The target was a DNA-deoxyinosine glycosylase from Bacillaceae, possibly a single domain of that DNA repair enzyme. The site lay toward its C-terminal end, across helices, a strand and the connecting loop. The binder was a nanobody, numbered here sequentially along its chain.

Target sequence: MRIESMKPIVGPEPKLLIVGSMPGAKSLAEQQYYAHPRNHFWMIIGDLFGYPLYEASYQMKQEIMMDHHVAVWDVLKHCEREGSLDQDIRSEVPNDVQSFLERHPHIRTIGCNGRKAYDSLTRHVPLHEEVYISYLPSTSPVPGRNVKTYEQKRDAWKNLFKEAAIIE

Starting nanobody: QVQLVESGGGLVQAGGSLRLSCGASGTNLEMSSAGWYRQASGKQRELVASITLGGDPYYADSVKGRFTISRDNAKNTVYLQMNSLKPEDTAVYYCKAVIMRGSRHRNYWGQGTQVTVSS

Modelled complex:
Amino acid sequence: MRIESMKPIVGPEPKLLIVGSMPGAKSLAEQQYYAHPRNHFWMIIGDLFGYPLYEASYQMKQEIMMDHHVAVWDVLKHCEREGSLDQDIRSEVPNDVQSFLERHPHIRTIGCNGRKAYDSLTRHVPLHEEVYISYLPSTSPVPGRNVKTYEQKRDAWKNLFKEAAIIE
Amino acid sequence: QVQLVESGGGLVQAGGSLRLSCGASGTNLEMSSAGWYRQASGKQRELVASITLGGDPYYADSVKGRFTISRDNAKNTVYLQMNSLKPEDTAVYYCKAVIMRGSRHRNYWGQGTQVTVSS
């Protein structure tokens, strides 16, 4: 099954770029980042900004991200997946993240939402030494195992946003 | 202080072989993902091969079956064995490591080694 990524959320002055590997099915269907109702992304970001982003319209979500200097994208432009497992991904084609960073030189930190995003970014994108890369616990729901709590995830995301000077 | 130093480049005829080495100081490559990238004149730097912490290699389509990435943790060194070289493999080859400490990771790059494949 061929999967293609979406256009980034980006304003004129981003300082932080958040990437996943590829959008999920719900996000592709709605053309909205992190659209799955059980994805914690908008709830976590809302907590960090002190604004109820989870309940907000997608237009408002985008405006708040841009106003806080946060861009959102994915590492992969398209890929093919055999079966239903991410480990079966082949024919990965990355987005031109390097050119994106050249157009937005104040982005000095990239936060990777989950392990696949981190591995794909570090593999495919020849980032300059001055760009920091952070692995973040995935905001996707995680079924039935011993995993980080919502608060543990939020704290990791909060630390990144502080390090990138997005929040105080 | 982290430093990566490439060696093993040079001039070789098409069909030949070279082995590139990337030695590290100031860090332990066993605890890093690493890779080889190349930049031909007038082009963007592109992935050639990478190797994860777990030792899983990944290769660009243009080099599959001809190039092999490997790591020797005892020597703190990453290698690229390049066989069946073609003129289009001519480029500066760079070693990269991702240094993983805490929440903030960074790429570190070597200075590059020139590989020239004559026709």

All structures and binding outcomes below were computed, and none was measured.

At the start, the binder's CDR3 ran along the target's strand at Tyr132 to Ser134 and reached the loop around Leu127. Framework and CDR2 residues met the target's helix near Thr122 and Arg123. Each round edited the running best, initially this starting design.

## Round 1: R106S

The binder with R106S was predicted to bind less avidly than the running best. In CDR3, Arg106 had hydrogen-bonded to the backbone of target Glu129 and rested against Tyr132. Serine only grazed that ring and lost the bond, probably for lack of reach. The binder's Asn107 also traded its backbone partner from target Leu127 to Val131.

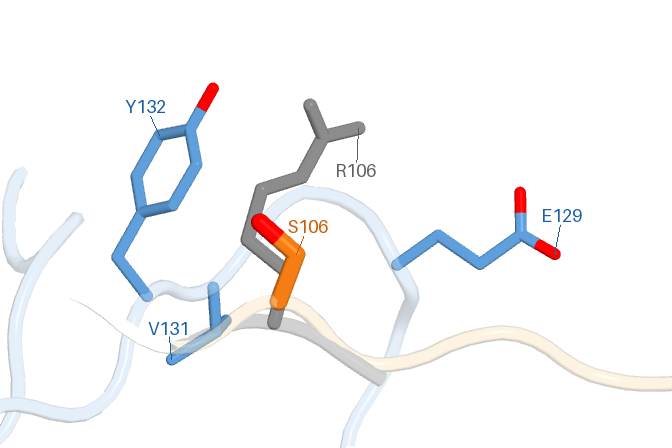
R106S near target Glu129, Val131 and Tyr132, with the old side chain gray, the new one orange and target residues blue. Only one of the repeated predictions is pictured each time, with dashes for its possible hydrogen bonds; the discussion ignores those that don't recur across predictions.

## Round 2: M100L

Relative to the running best, M100L made a far poorer predicted binder, with no reliable docked arrangement. Met100 in CDR3 had no consistent contact with the target, so the contacts did not explain this. An effect on the loop's own shape was one possibility.

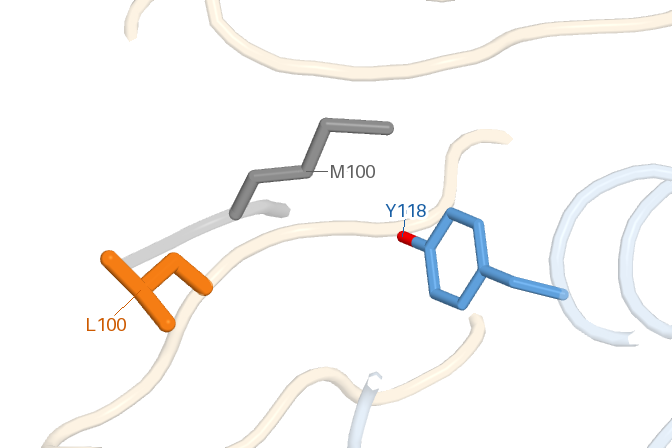
M100L with target Tyr118.

## Round 3: R106L

With R106L, predicted binding weakened sharply, and the complex could not be modelled with confidence. Leucine offered a greasy surface for target Tyr132, but its side chain could not replace arginine's hydrogen bond to the Glu129 backbone.

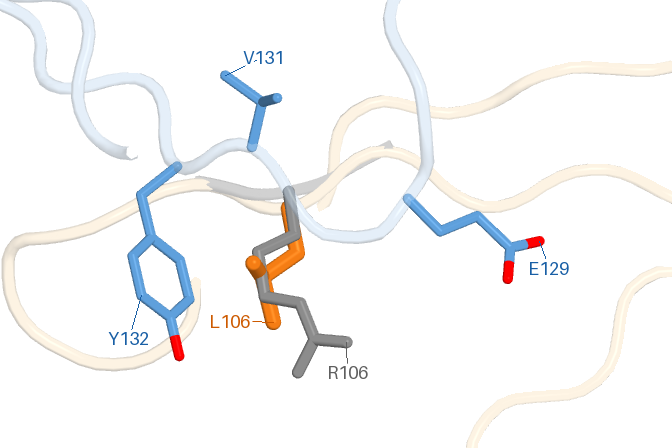
R106L beside target Glu129, Val131 and Tyr132.

## Round 4: R106M

The binder with R106M was expected to bind far less avidly, and its placement was again uncertain. Methionine is long and flexible like arginine, so reach alone seemed insufficient. Every replacement lacked arginine's charged, hydrogen-bonding tip, though the contacts left it unclear why serine had cost less. Arg106 stayed.

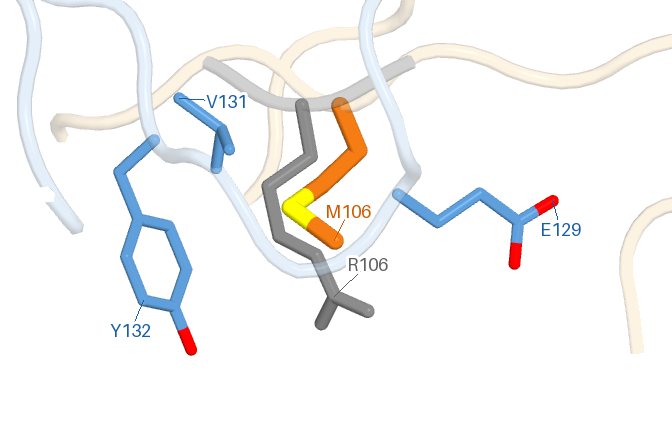
R106M beside target Glu129, Val131 and Tyr132.

## Round 5: N107R

Relative to the running best, N107R gave a much poorer predicted binder, with no trustworthy pose. Asn107 in CDR3 had hydrogen-bonded to the backbone of target Leu127. Arginine can donate such bonds too, but it may have been too long to fit against this loop.

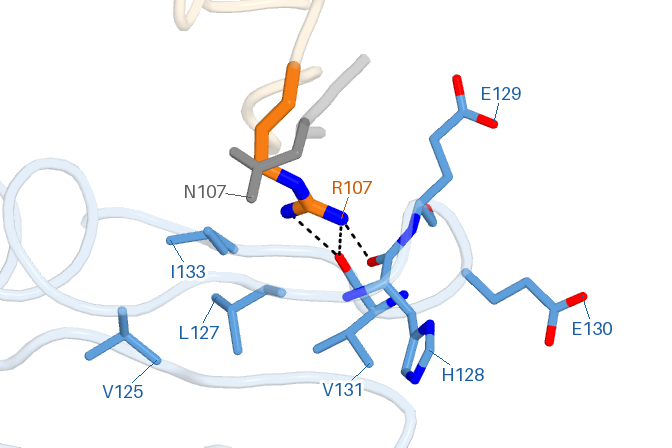
N107R at the target loop around Val125, Leu127 and Glu129.

## Round 6: S33N

With S33N, predicted binding improved. Ser33 in CDR1 had made no lasting contact, whereas asparagine hydrogen-bonded to Asp119 and Thr122 on the target's helix. Its amide extends farther than a serine hydroxyl and can both donate and accept, which plausibly suited these polar partners. This became the running best.

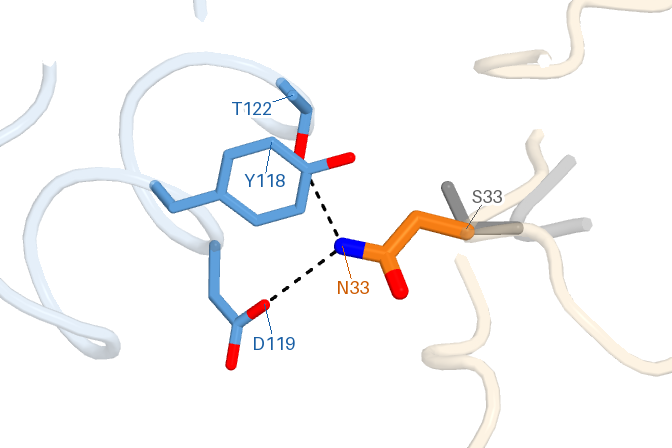
S33N facing target Tyr118, Asp119 and Thr122.

## Round 7: R104F

The binder with R104F was predicted to bind more avidly than the running best. Arg104 in CDR3 had lain against target Tyr132 and Glu163, forming a salt bridge with the latter and a hydrogen bond to its backbone. Phenylalanine gave up those polar links, kept the packing and extended it to Thr109, Ser134 and Leu160.

Covering this partly hydrophobic patch between strand and helix was apparently worth more than the charge pair. The binder's Val98 and Asn107 also settled against target Tyr118 and Leu127, respectively. R104F was carried forward alongside S33N.

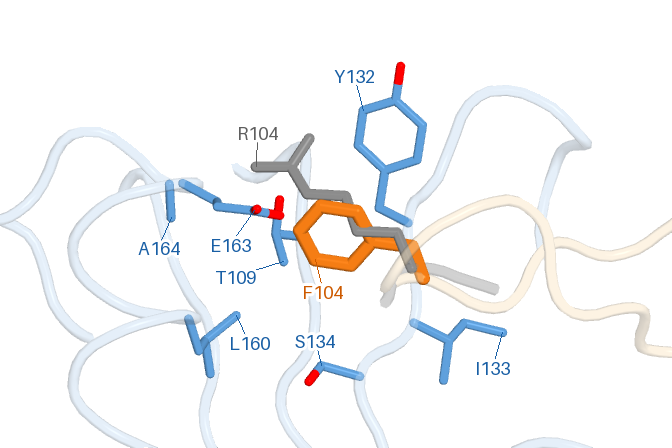
R104F among target Thr109, Tyr132, Ser134, Leu160 and Glu163.

## Round 8: Y58F

Relative to the running best, Y58F made a roughly equivalent predicted binder. Tyr58 in CDR2 had leaned on target Glu92, Arg123 and His124 and hydrogen-bonded to the Glu92 backbone. Phenylalanine lost Glu92 but kept the other packing, suggesting that the hydroxyl added little. The edit was not kept.

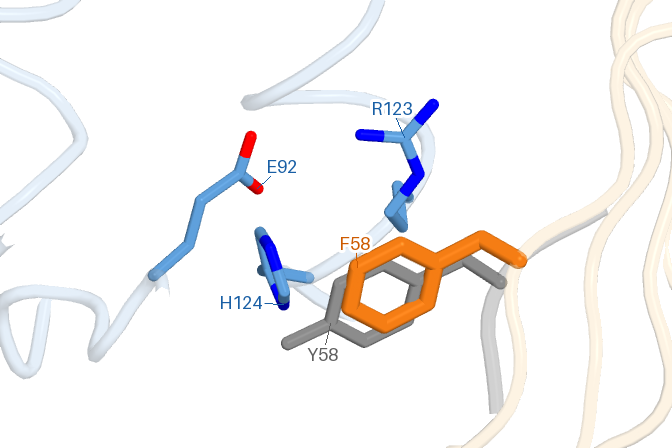
Y58F near target Glu92, Arg123 and His124.

## Round 9: N107W

With N107W, predicted binding weakened greatly. Tryptophan preserved asparagine's contacts with target Leu127 and added packing against Leu121, Thr122 and Ile133. Elsewhere, however, binder Tyr37, Ser103 and Trp109 lost hydrogen bonds to target Thr122, Glu163 and Glu129, respectively. As with arginine, bulk was the likely trouble: the ring seemed to fit at the expense of the surrounding interface.

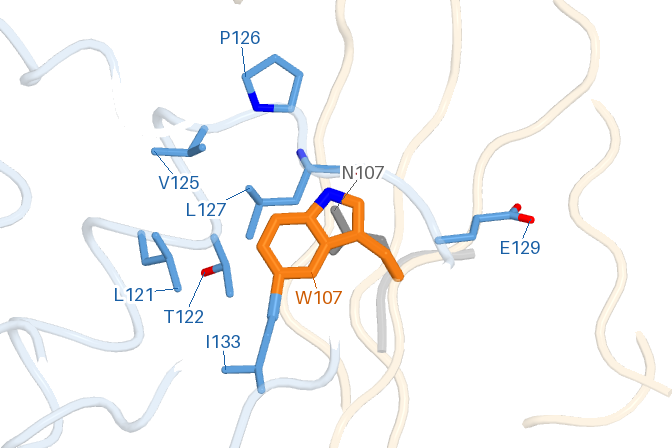
N107W among target Leu121, Thr122, Leu127 and Ile133.

## Round 10: H105L

The binder with H105L was expected to bind about as avidly as the running best. Leucine lost the hydrogen bond from CDR3's His105 to target Tyr118, but still nestled against Tyr118 and Ile133 and kept the backbone pairing with Ile133. Packing and main-chain geometry therefore looked more important than the polar side chain. His105 remained in the running best.

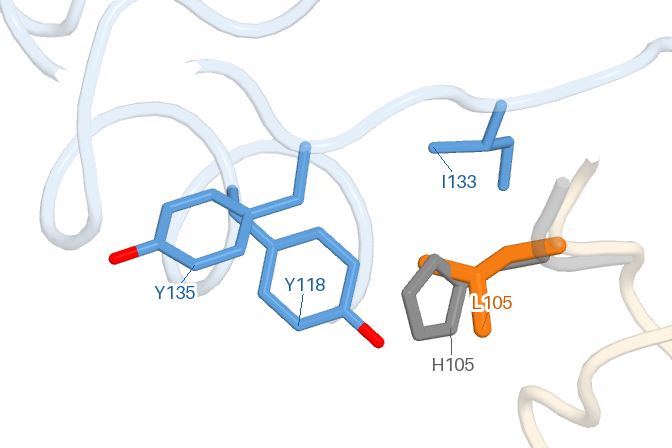
H105L beside target Tyr118, Ile133 and Tyr135.

## Round 11: Y58S

Relative to the running best, Y58S produced a poorer predicted binder. Serine still touched target Arg123 but lost Glu92 and His124. Since phenylalanine had lost Glu92 without penalty, the likely cost was the missing ring and its contact with His124. Tyr58 stayed.

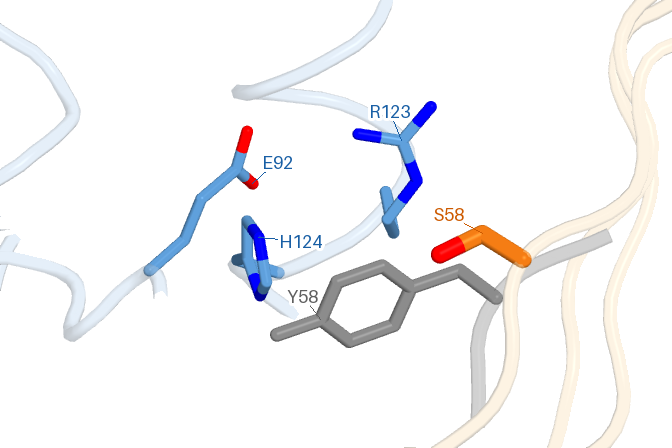
Y58S near target Glu92, Arg123 and His124.

## Round 12: S32D, S103R and N107T

With S32D, S103R and N107T together, predicted binding fell steeply. In CDR1, Asp32 made contacts that serine had not, salt-bridging to target Arg115 and both bonding to and touching Tyr118. Arg103 replaced serine's hydrogen bond to target Glu163 with a salt bridge. Thr107 lost asparagine's bond to Leu127 and merely brushed the loop.

Binder Tyr37, Val98 and Phe104 also lost contacts with target Thr122, Tyr118 and Thr109, respectively. The new charge pairs apparently failed to offset a looser fit, though no single edit could be blamed.

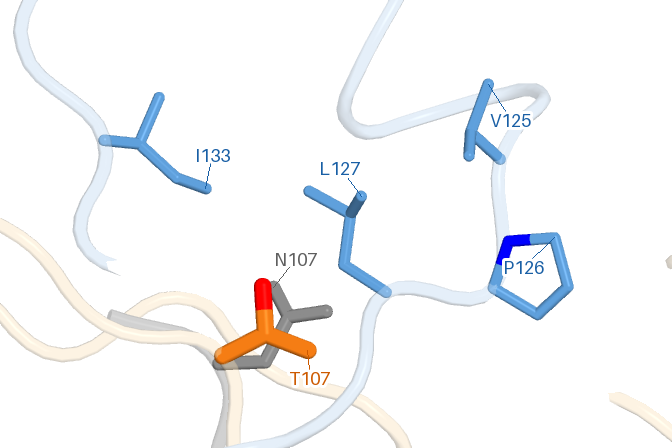
N107T near target Val125, Pro126, Leu127 and Ile133.

## Round 13: S32D, H105Y and N107T

The binder with S32D, H105Y and N107T was predicted to bind more avidly than the running best. Asp32 again lay against target Tyr118 and hydrogen-bonded to it. Tyr105 lost histidine's bond to Tyr118 but retained the packing on Tyr118 and Ile133 and the backbone pairing. Thr107 sat against Leu127 without asparagine's hydrogen bond.

Binder Asn33 gained contact with target Tyr118 and binder Tyr37 with Pro126, although Tyr37, Val98 and Trp109 each gave up an interaction. The contrast with round 12 suggested that Arg103 had hurt, Tyr105 helped, or both. All three edits were carried forward, with the credit undivided.

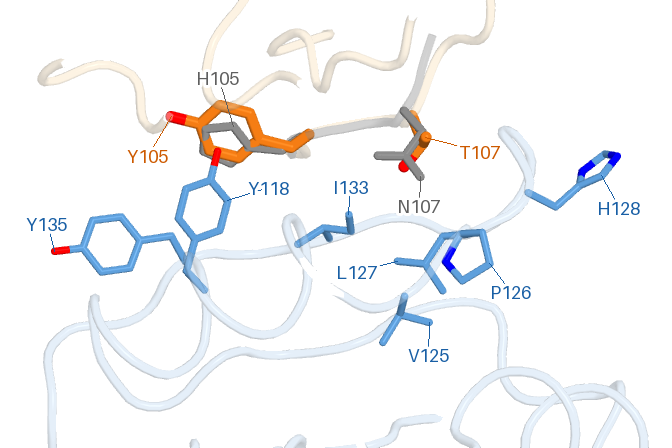
H105Y and N107T with target Tyr118, Pro126, Leu127 and Ile133.

## Round 14: N33F, K96W and Y108N

Relative to the running best, N33F, K96W and Y108N made a far poorer predicted binder that could not be docked with confidence. Phenylalanine removed the amide that had bonded to target Asp119 and Thr122, and tryptophan removed the CDR3 lysine that had bonded to the Thr122 backbone. Tyr108 had only skimmed target Glu129. Crowding a polar area with large rings was a plausible cause, but the edits were not tested separately.

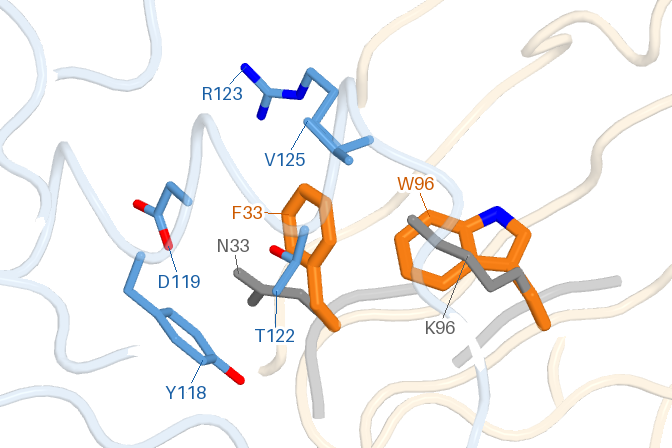
N33F and K96W near target Tyr118, Asp119, Thr122 and Arg123.

## Round 15: L29S, A34G and G54D

With L29S, A34G and G54D, predicted binding held about steady. None of these CDR1 and CDR2 positions engaged the target consistently before or after, which fitted the neutral result. Binder Asn33 slipped off target Tyr118 at no evident cost. The running best was unchanged.

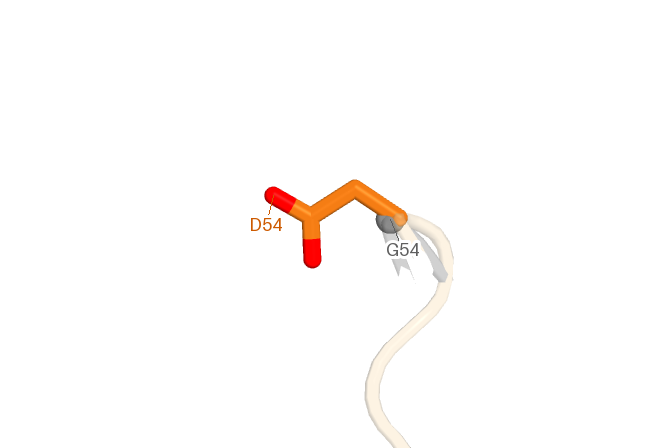
G54D, with no target residue close enough to be drawn.

## Round 16: D32L, D56I and T107S

The binder with D32L, D56I and T107S was expected to bind much less avidly, and no dependable pose emerged. Leucine could not reproduce Asp32's side-chain hydrogen bond to target Tyr118, and serine lacked the methyl group that may have helped Thr107 pack against Leu127. Asp56 in CDR2 had no regular target partner. Which change mattered remained unresolved.

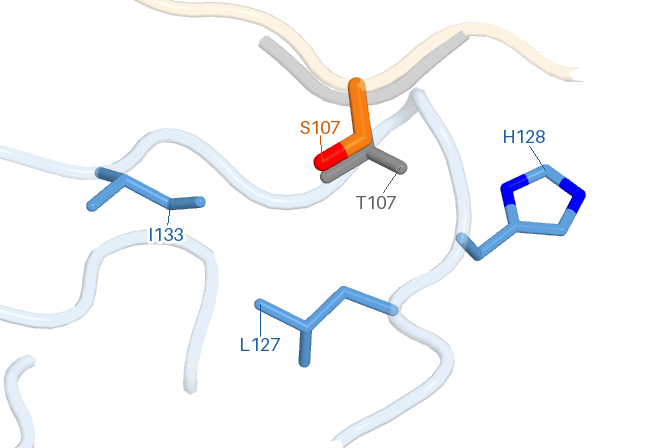
T107S laid onto the earlier design's pose, near target Leu127, His128 and Ile133.

## Round 17: D32W, N33I and T52K

Relative to the running best, D32W, N33I and T52K gave a far poorer predicted binder. Trp32 kept the same kinds of contact with target Tyr118. Ile33 lay against Thr122 and Arg123 but lost asparagine's hydrogen bonds. In CDR2, Thr52 had touched target Asp119; lysine formed a salt bridge there but brought its positive charge close to Arg123.

Binder Asp56 gained a salt bridge to target Arg123, while Thr107 left Leu127. Lost hydrogen bonds, repulsion and lost packing could each have contributed.

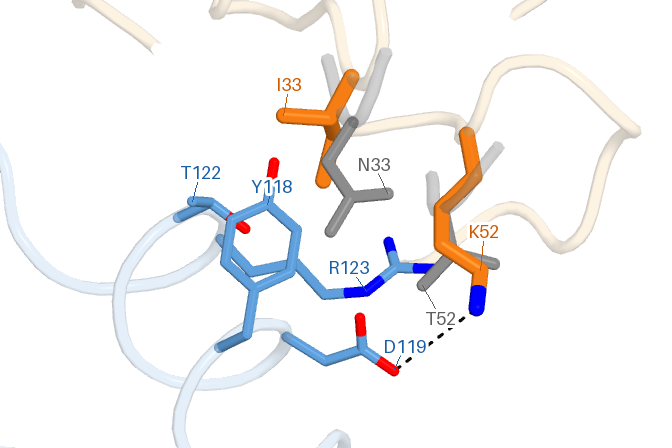
N33I and T52K facing target Tyr118, Asp119, Thr122 and Arg123.

## What the predictions favored

The best design came from round 13 and carried S32D, S33N, R104F, H105Y and N107T. It was predicted to bind far better than the start, with a confidently modelled interface.

Final nanobody: QVQLVESGGGLVQAGGSLRLSCGASGTNLEMDNAGWYRQASGKQRELVASITLGGDPYYADSVKGRFTISRDNAKNTVYLQMNSLKPEDTAVYYCKAVIMRGSFYRTYWGQGTQVTVSS

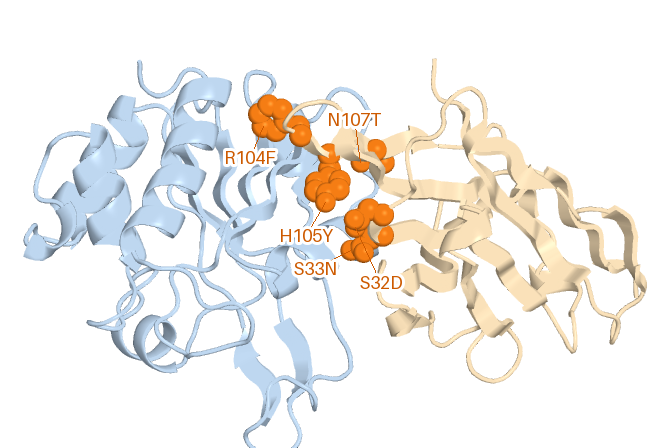
The final complex, with the target pale blue, the binder pale orange and side chains that differ from the start as orange spheres.

Along the target's strand, the predictions favored an aromatic ring at binder position 104 covering Tyr132 and Leu160, a side chain at 105 that packed against Tyr118 and Ile133 while preserving the backbone pairing, and arginine at 106 reaching the Glu129 backbone. Beside target Leu127, position 107 appeared to need something compact, such as asparagine or threonine.

Along the helix, they favored asparagine at binder position 33 for Asp119 and Thr122, and a ring at 58 for Arg123 and His124. Asp32 against target Tyr118 belonged to the best design but was never tested alone. Binder Tyr37, Lys96 and Trp109 supplied hydrogen bonds to the target's backbone.

The predictions argued against bulk at 107, replacing Arg106, shrinking position 58 and swapping Met100 for leucine. Hydrophobic residues at 33 appeared only in combinations that fared badly, and added salt bridges did not rescue designs that lost packing or hydrogen bonds elsewhere.